User: How does this 72-residue minibinder sit on its target, a chromosome segregation ATPase-like protein from Aphanothecaceae?

Target: MNWYLVSCRPNKRDLFLKQLDFEIDKNQLGDLFLEKISPSDAMYKDMVLLQISDLSSARIHLKKIEQFQKIEARALSERQVQQFLG

Starting binder: GKKKKSSEEDEELRKFIRQYKELKKKYKNDPDGQYLLRRVLEHYKDRFENNPEFKEFLKELKKEKKKKKKKK

Co-folded model of the target and the binder:
């Protein structure tokens, strides 16, 4: 499992997370989407860090969410996650 | 409303440009940080690509990349 950078439509991160939570509950995806972290810095206001067990499967579900824009295929290192969080 | 939205977007862009430049200096020798900045920059490109101030900022960044390749 790895951490990935996800981009949302401008100013829609909270709605994205709400829609993602709905998808996780509806389709029982708790073993696919393990953790979610929202960086507090304004520079990253439209970005979310997601801990994902399988990127290919995650992309399928993320594409269903209207506010989803992009997930980077390159997994983040632990150091990069800490840099996002400050 | 709509008037505040346009003014807020201009201020958001200027704040981003300033923060980006500061973090770029901080991460000068840090490939992990440089990657994060590139991803954020790509996000702002989709939103502000037609903004003249943002276009000038991108030109400045391209000049810096060419200089680094040449000197290395």
């Amino acid at each position: 499992m790895n951490w990935y950078l996800v981009s949302c439509r401008p100013n829609k991160r909270d709605l994205f997370l709400k829609q993602l939570d709905f998808e996780i509950d509806k389709n029982q995806l708790g073993d696919l989407f393990l953790e979610k972290i929202s960086p507090s810095d304004a520079m990253y206001k439209d970005m979310v860090l997601l801990q994902i067990s399988d990127l290919s499967s995650a992309r399928i579900h993320l594409k269903k969410i209207e506010q989803f824009q992009k997930i980077e295929a390159r997994a983040l290192s632990e150091r990069q996650v800490q840099q996002f969080l400050g | 409303g709509k008037k505040k939205k346009s003014s807020e977007e201009d201020e958001e862009l200027r704040k981003f440009i300033r923060q980006y430049k500061e973090l770029k200096k901080k991460y000068k020798n840090d490939p992990d940080g440089q990657y994060l900045l590139r991803r954020v920059l790509e996000h702002y490109k989709d939103r502000f690509e037609n903004n003249p101030e943002f276009k000038e900022f991108l030109k400045e960044l391209k000049k810096e990349k060419k200089k680094k390749k040449k000197k290395k």

Advisor: Its first helix lies against target Met43 and Lys45. The second runs from target Arg79 and Gln80, past Phe84 and Met47, to Pro10. All structures and binding outcomes here are computed, not measured. Each mutant alters the template, meaning the best binder so far.

User: Could Glu12 to Lys boost binding?

Advisor: No, it is predicted to weaken binding sharply. Binder Glu12 forms a salt bridge with target Lys45, which lysine would presumably repel. The mutant has no reliable placement.

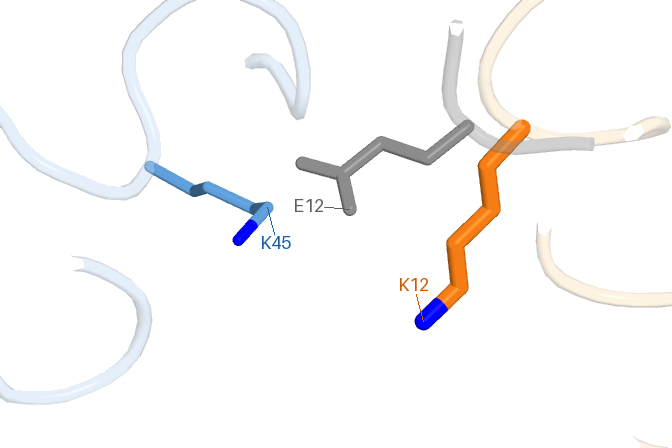
Glu12 to Lys beside target Lys45, with the old side chain gray, the new orange and target residues blue. Throughout, dashed lines are the polar contacts of just the one model drawn; a bond that most other predictions lack is treated as absent in the text.

User: Are Glu12 to Tyr, Asp30 to Thr and Arg39 to Asn likely to strengthen binding?

Advisor: No, they are expected to weaken it greatly. They remove charges that pair with target Lys45, Arg79 and Glu72, respectively. The new contacts are uncertain, and no single substitution can be blamed.

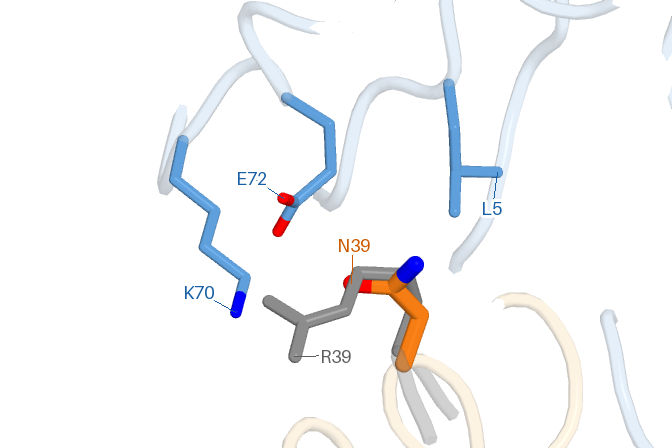
Arg39 to Asn, with target Leu5, Lys70 and Glu72.

User: Is Glu12 to Met with Tyr20 to His neutral?

Advisor: No, it's predicted to be detrimental. Methionine cannot keep the salt bridge to target Lys45, which may matter, while Tyr20 only grazes target Met43. How this mutant docks is unclear.

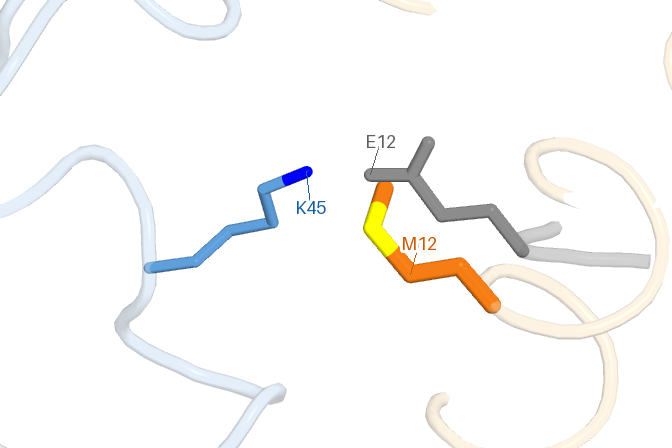
Glu12 to Met, with target Lys45.

User: If built, would Leu36 to Met with Val40 to Tyr beat the template?

Advisor: Probably not; as modelled, it falls far short. Leu36 rests against target Gln80 and Phe84, and Val40 against target Met43, Tyr44 and Met47. Longer or bulkier side chains may not fit, though no dependable pose emerges to show it.

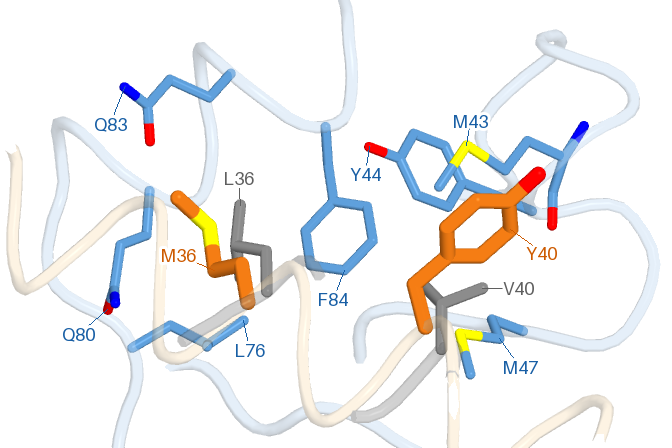
Leu36 to Met and Val40 to Tyr overlaid on the earlier pose, near target Met43, Tyr44 and Phe84.

User: Could His43 to Tyr raise affinity?

Advisor: No, predicted binding stays level, so the template stands. Both rings touch target Met47 and hydrogen-bond to Asp46. Tyrosine exchanges a hydrogen bond to target Gln69 for one to the Cys8 backbone, plus contact with Ser7, apparently an even trade.

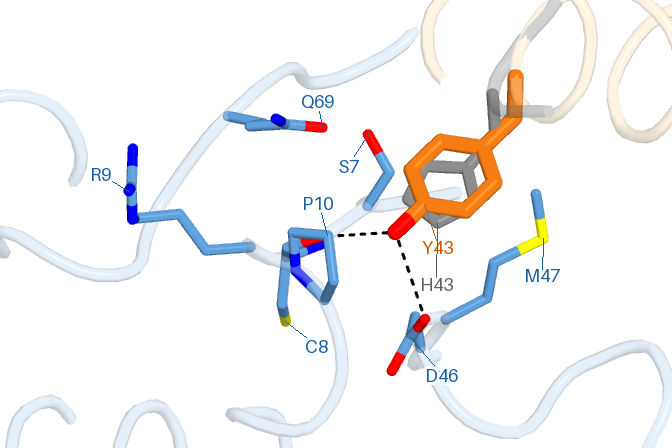
His43 to Tyr, with target Ser7, Cys8, Asp46 and Gln69.

User: Is Gln19 to Arg likely to strengthen binding?

Advisor: Yes, it is predicted to. Arginine keeps glutamine's contact with target Met43 and adds a salt bridge to Asp41. Its long, positively tipped side chain seems to suit both neighbours. Arg19 joins the template.

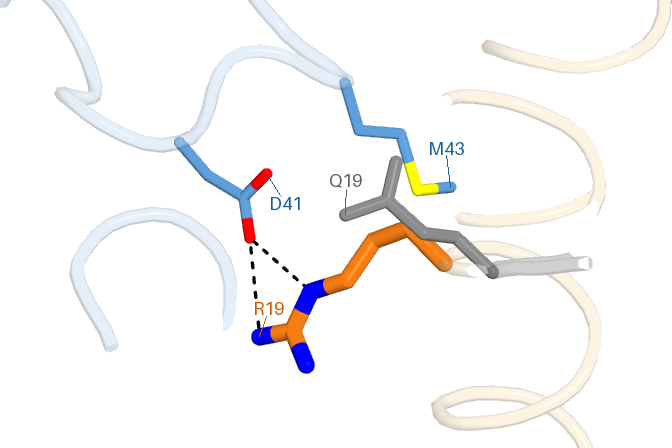
Gln19 to Arg, with target Asp41 and Met43.

User: Is Tyr27 to Asn with Arg39 to Met a neutral change?

Advisor: No, predicted binding drops. In the template, Tyr27 leans on target Gln83 and Arg39 pairs with target Glu72. Losing either the ring or the charge could hurt, but the mutant's position is unresolved.

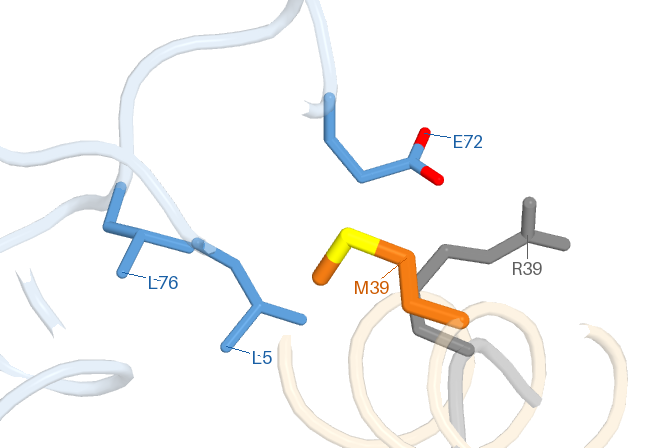
Arg39 to Met, with target Leu5, Glu72 and Leu76.

User: Would Tyr27 to Lys alone outdo the template?

Advisor: Probably not; it is expected to fall short. Ring packing against target Gln83 gives way to a hydrogen bond, which seems insufficient compensation in this template.

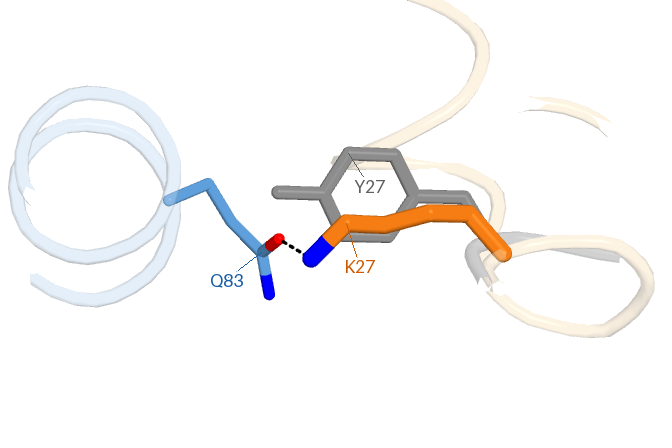
Tyr27 to Lys, with target Gln83.

User: Could Tyr20 to Phe with Leu36 to Val boost binding?

Advisor: Yes, computed binding improves, and both are kept. Either ring at position 20 just brushes target Met43. Valine retains leucine's contacts with target Gln80, Gln83 and Phe84 and adds Tyr44, while binder Asp32 gains a hydrogen bond to target Gln80. A shorter side chain may seat the helix better, though neither substitution is tested alone.

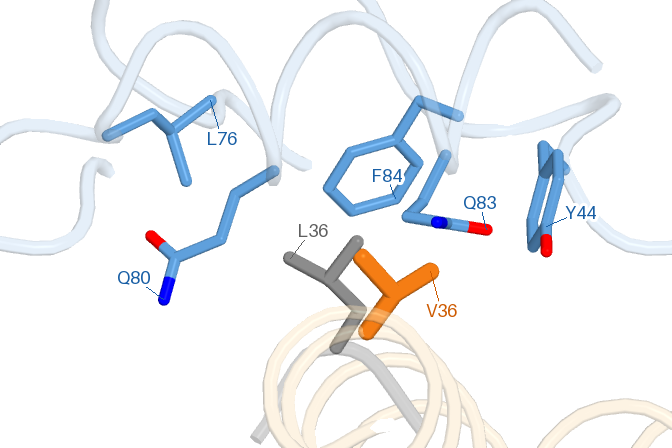
Leu36 to Val, with target Tyr44, Gln80, Gln83 and Phe84.

User: Is Tyr27 to Lys with Glu42 to Lys likely to tighten binding?

Advisor: No, the pair is predicted to be neutral, and neither is kept. Position 27 still hydrogen-bonds to target Gln83 but loses its packing. Position 42 swaps one like-charged neighbour, target Glu72, for another, Lys70, so repulsion may simply move.

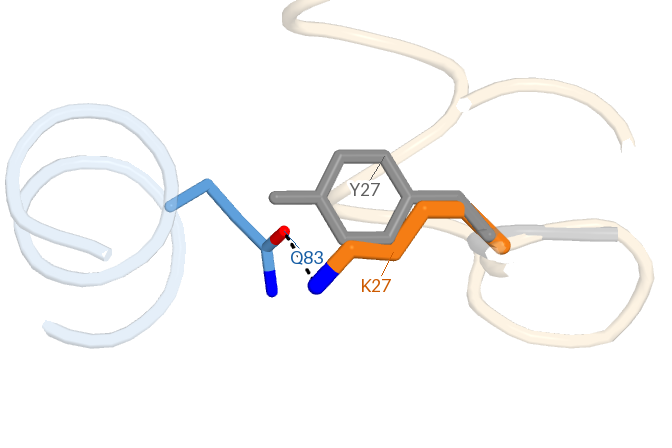
Tyr27 to Lys beside target Gln83.

User: Are Phe16 to Met, Arg19 to Met and Tyr27 to Phe neutral together?

Advisor: No, they're predicted to be very detrimental, with no trustworthy docking. They remove a ring from against target Met43, the charge pairing with Asp41, and the hydroxyl near Gln83. Any of these losses could contribute.

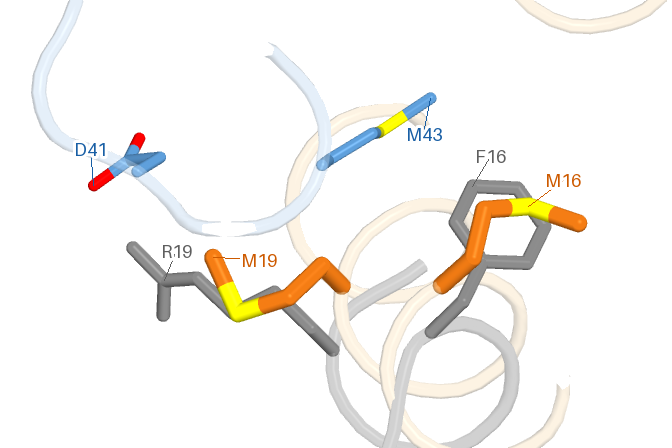
Arg19 to Met and Phe16 to Met, with target Asp41 and Met43.

User: Assuming Val40 to Ala were built, would it beat the template?

Advisor: Yes, it is expected to. Alanine gives up target Met47 but still touches Met43 and Tyr44, and binder Leu37 now reaches target Met43. Less bulk may let the helix settle closer. Ala40 is carried forward.

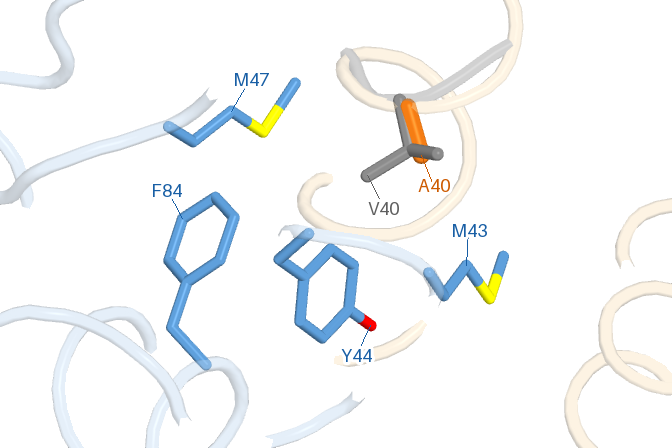
Val40 to Ala, with target Met43, Tyr44 and Met47.

User: Could Phe16 to Arg with Tyr35 to Phe improve affinity?

Advisor: No, predicted affinity falls greatly. Arg16 trades packing on target Met43 for a hydrogen bond to the Ala42 backbone, and brings positive charge near Lys45. Binder Arg19 and Leu37 also lose target Met43. These losses may outweigh binder Phe35's added contacts with target Glu72 and Leu76.

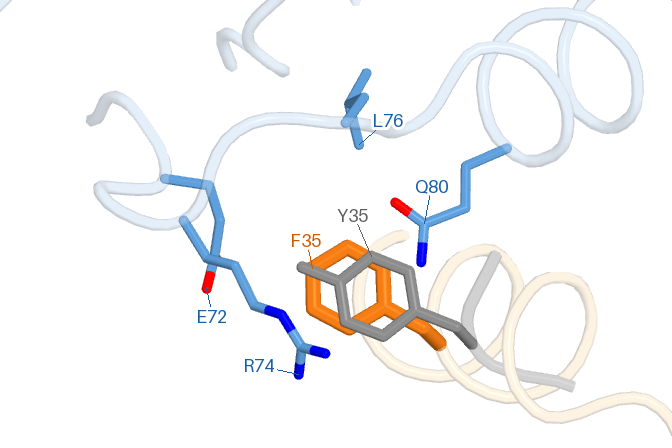
Tyr35 to Phe, with target Glu72, Leu76 and Gln80.

User: Is Tyr27 to Asp with Arg47 to Lys likely to strengthen binding?

Advisor: No, the pair is expected to weaken it. The short aspartate scarcely reaches target Gln83, and lysine leaves target Pro10. Lysine's new salt bridge to target Asp46 apparently cannot compensate.

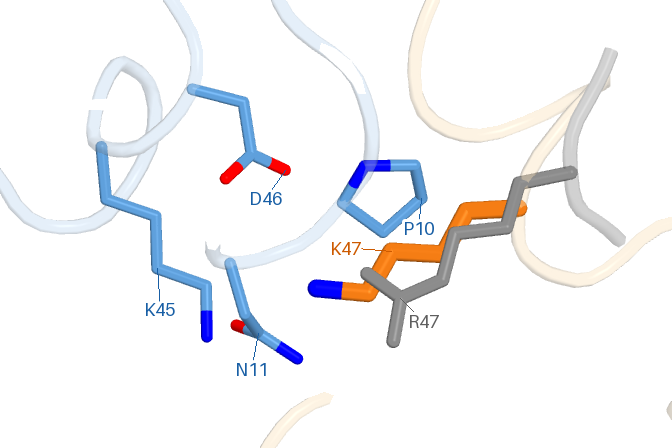
Arg47 to Lys, with target Pro10, Lys45 and Asp46.

User: Is Asp30 to Gln neutral for binding?

Advisor: No, it's expected to hurt. This loop aspartate forms a salt bridge with target Arg79 and a hydrogen bond with Gln83. Uncharged glutamine keeps neither, suggesting that the acid matters.

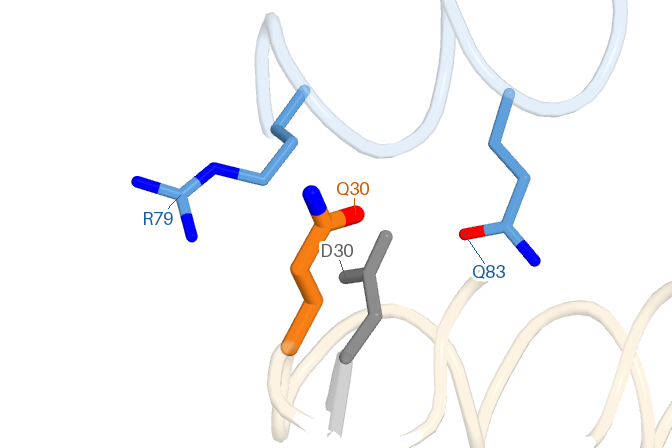
Asp30 to Gln, with target Arg79 and Gln83.

User: Would a Val36 to Thr mutant surpass the template?

Advisor: Probably not; as modelled they're even, so valine stays. Similarly sized threonine keeps most of the packing and hydrogen-bonds to target Tyr44. Binder Asp32 loses its salt bridge to target Arg79, perhaps cancelling that gain.

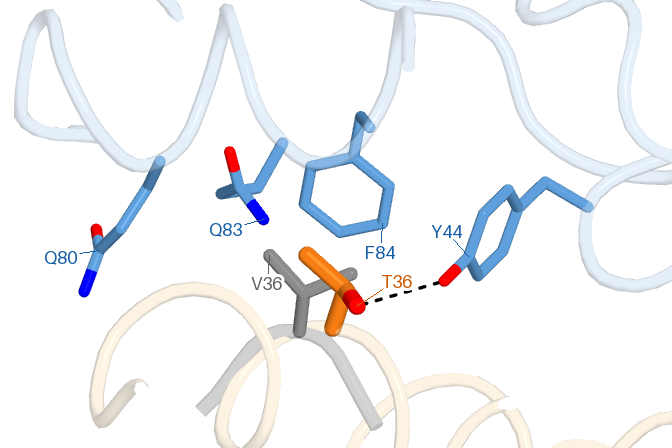
Val36 to Thr, with target Tyr44, Gln83 and Phe84.

User: Could Ala40 to Val with Arg47 to His boost binding?

Advisor: No, predicted binding drops severely. Valine regains target Met47, but binder Val36 loses target Gln80 and Gln83, consistent with bulk displacing the helix. Histidine still touches target Pro10 but is mostly uncharged, and may share the blame.

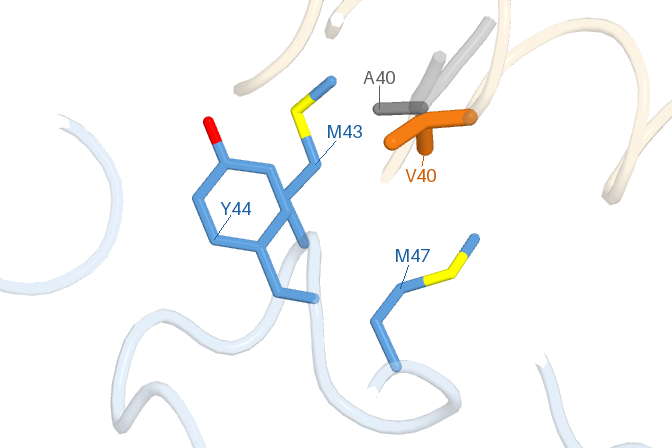
Ala40 to Val, with target Met43, Tyr44 and Met47.

User: Are binder Tyr44 to Gln and Arg47 to Ser likely to help?

Advisor: No, they are expected to weaken binding greatly. Position 44 loses its faint contact with target Met43 and Lys45, and little serine only skims target Pro10, where arginine rests. That lost packing may contribute, though the contacts hardly explain so large a drop.

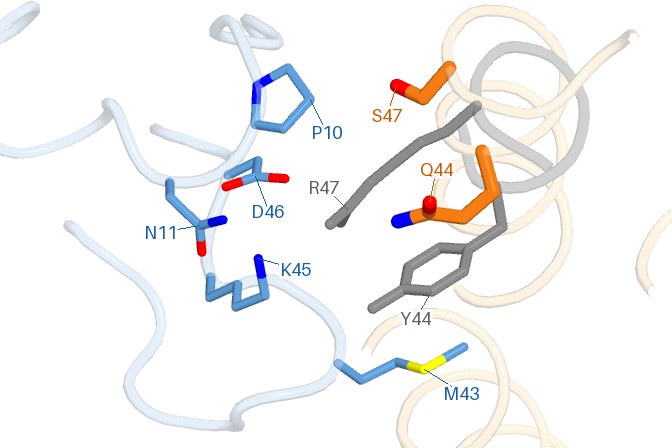
Arg47 to Ser and Tyr44 to Gln, with target Pro10, Met43 and Lys45.

User: Is combining Tyr27 to Lys, Leu37 to Tyr and His43 to Tyr neutral?

Advisor: No, it's predicted to be beneficial, and all are kept. Lys27 retains a hydrogen bond to target Gln83, Tyr43 adds target Ser7 and the Cys8 backbone, and binder Arg39 gains target Phe84. Tyr37 touches target Met43 less than leucine does. Since neither Lys27 nor Tyr43 helps alone in earlier templates, the source of the gain is unclear.

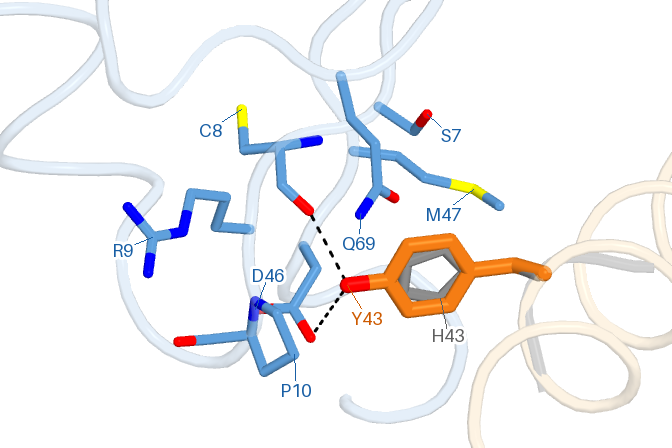
His43 to Tyr, with target Ser7, Cys8, Asp46 and Met47.

User: Which design is best overall?

Advisor: That mutant, predicted to bind far better than the start. It carries Arg19, Phe20, Lys27, Val36, Tyr37, Ala40 and Tyr43.

Final binder: GKKKKSSEEDEELRKFIRRFKELKKKKKNDPDGQYVYRRALEYYKDRFENNPEFKEFLKELKKEKKKKKKKK

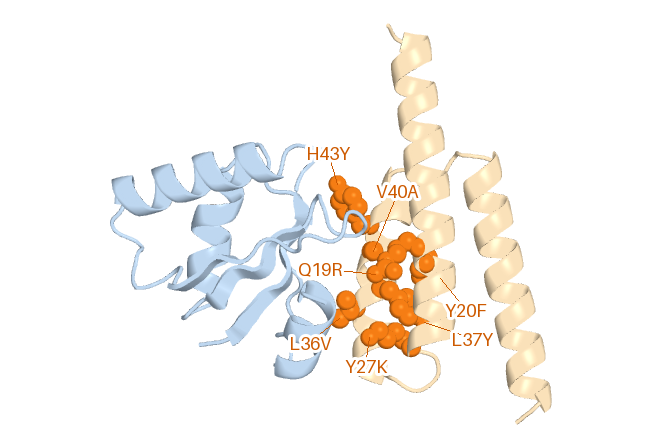
The final complex, target pale blue and binder pale orange, with side chains that differ from the start as orange spheres.

User: What does this target want from a binder?

Advisor: The predictions favor a nonpolar centre ringed by matched charges. Binder Phe16, Phe20 and Leu23 cover target Met43. Compact side chains suit the surface around target Tyr44: valine or threonine at binder position 36, and alanine at 40. Binder position 43 accepts histidine or tyrosine, rings that hydrogen-bond to target Asp46.

Around that centre, they favor acids at binder position 12, facing target Lys45, and at 30 and 32, facing target Arg79. Binder Arg19 pairs with target Asp41. Binder Arg39 and Arg47, lying on target Glu72 and Pro10, also seem worth keeping, though they are only replaced alongside other substitutions.

The predictions argue against removing the acid at binder position 12 or 30 and against enlarging position 40. Less directly, they discourage lengthening position 36 or placing positive charge at 16.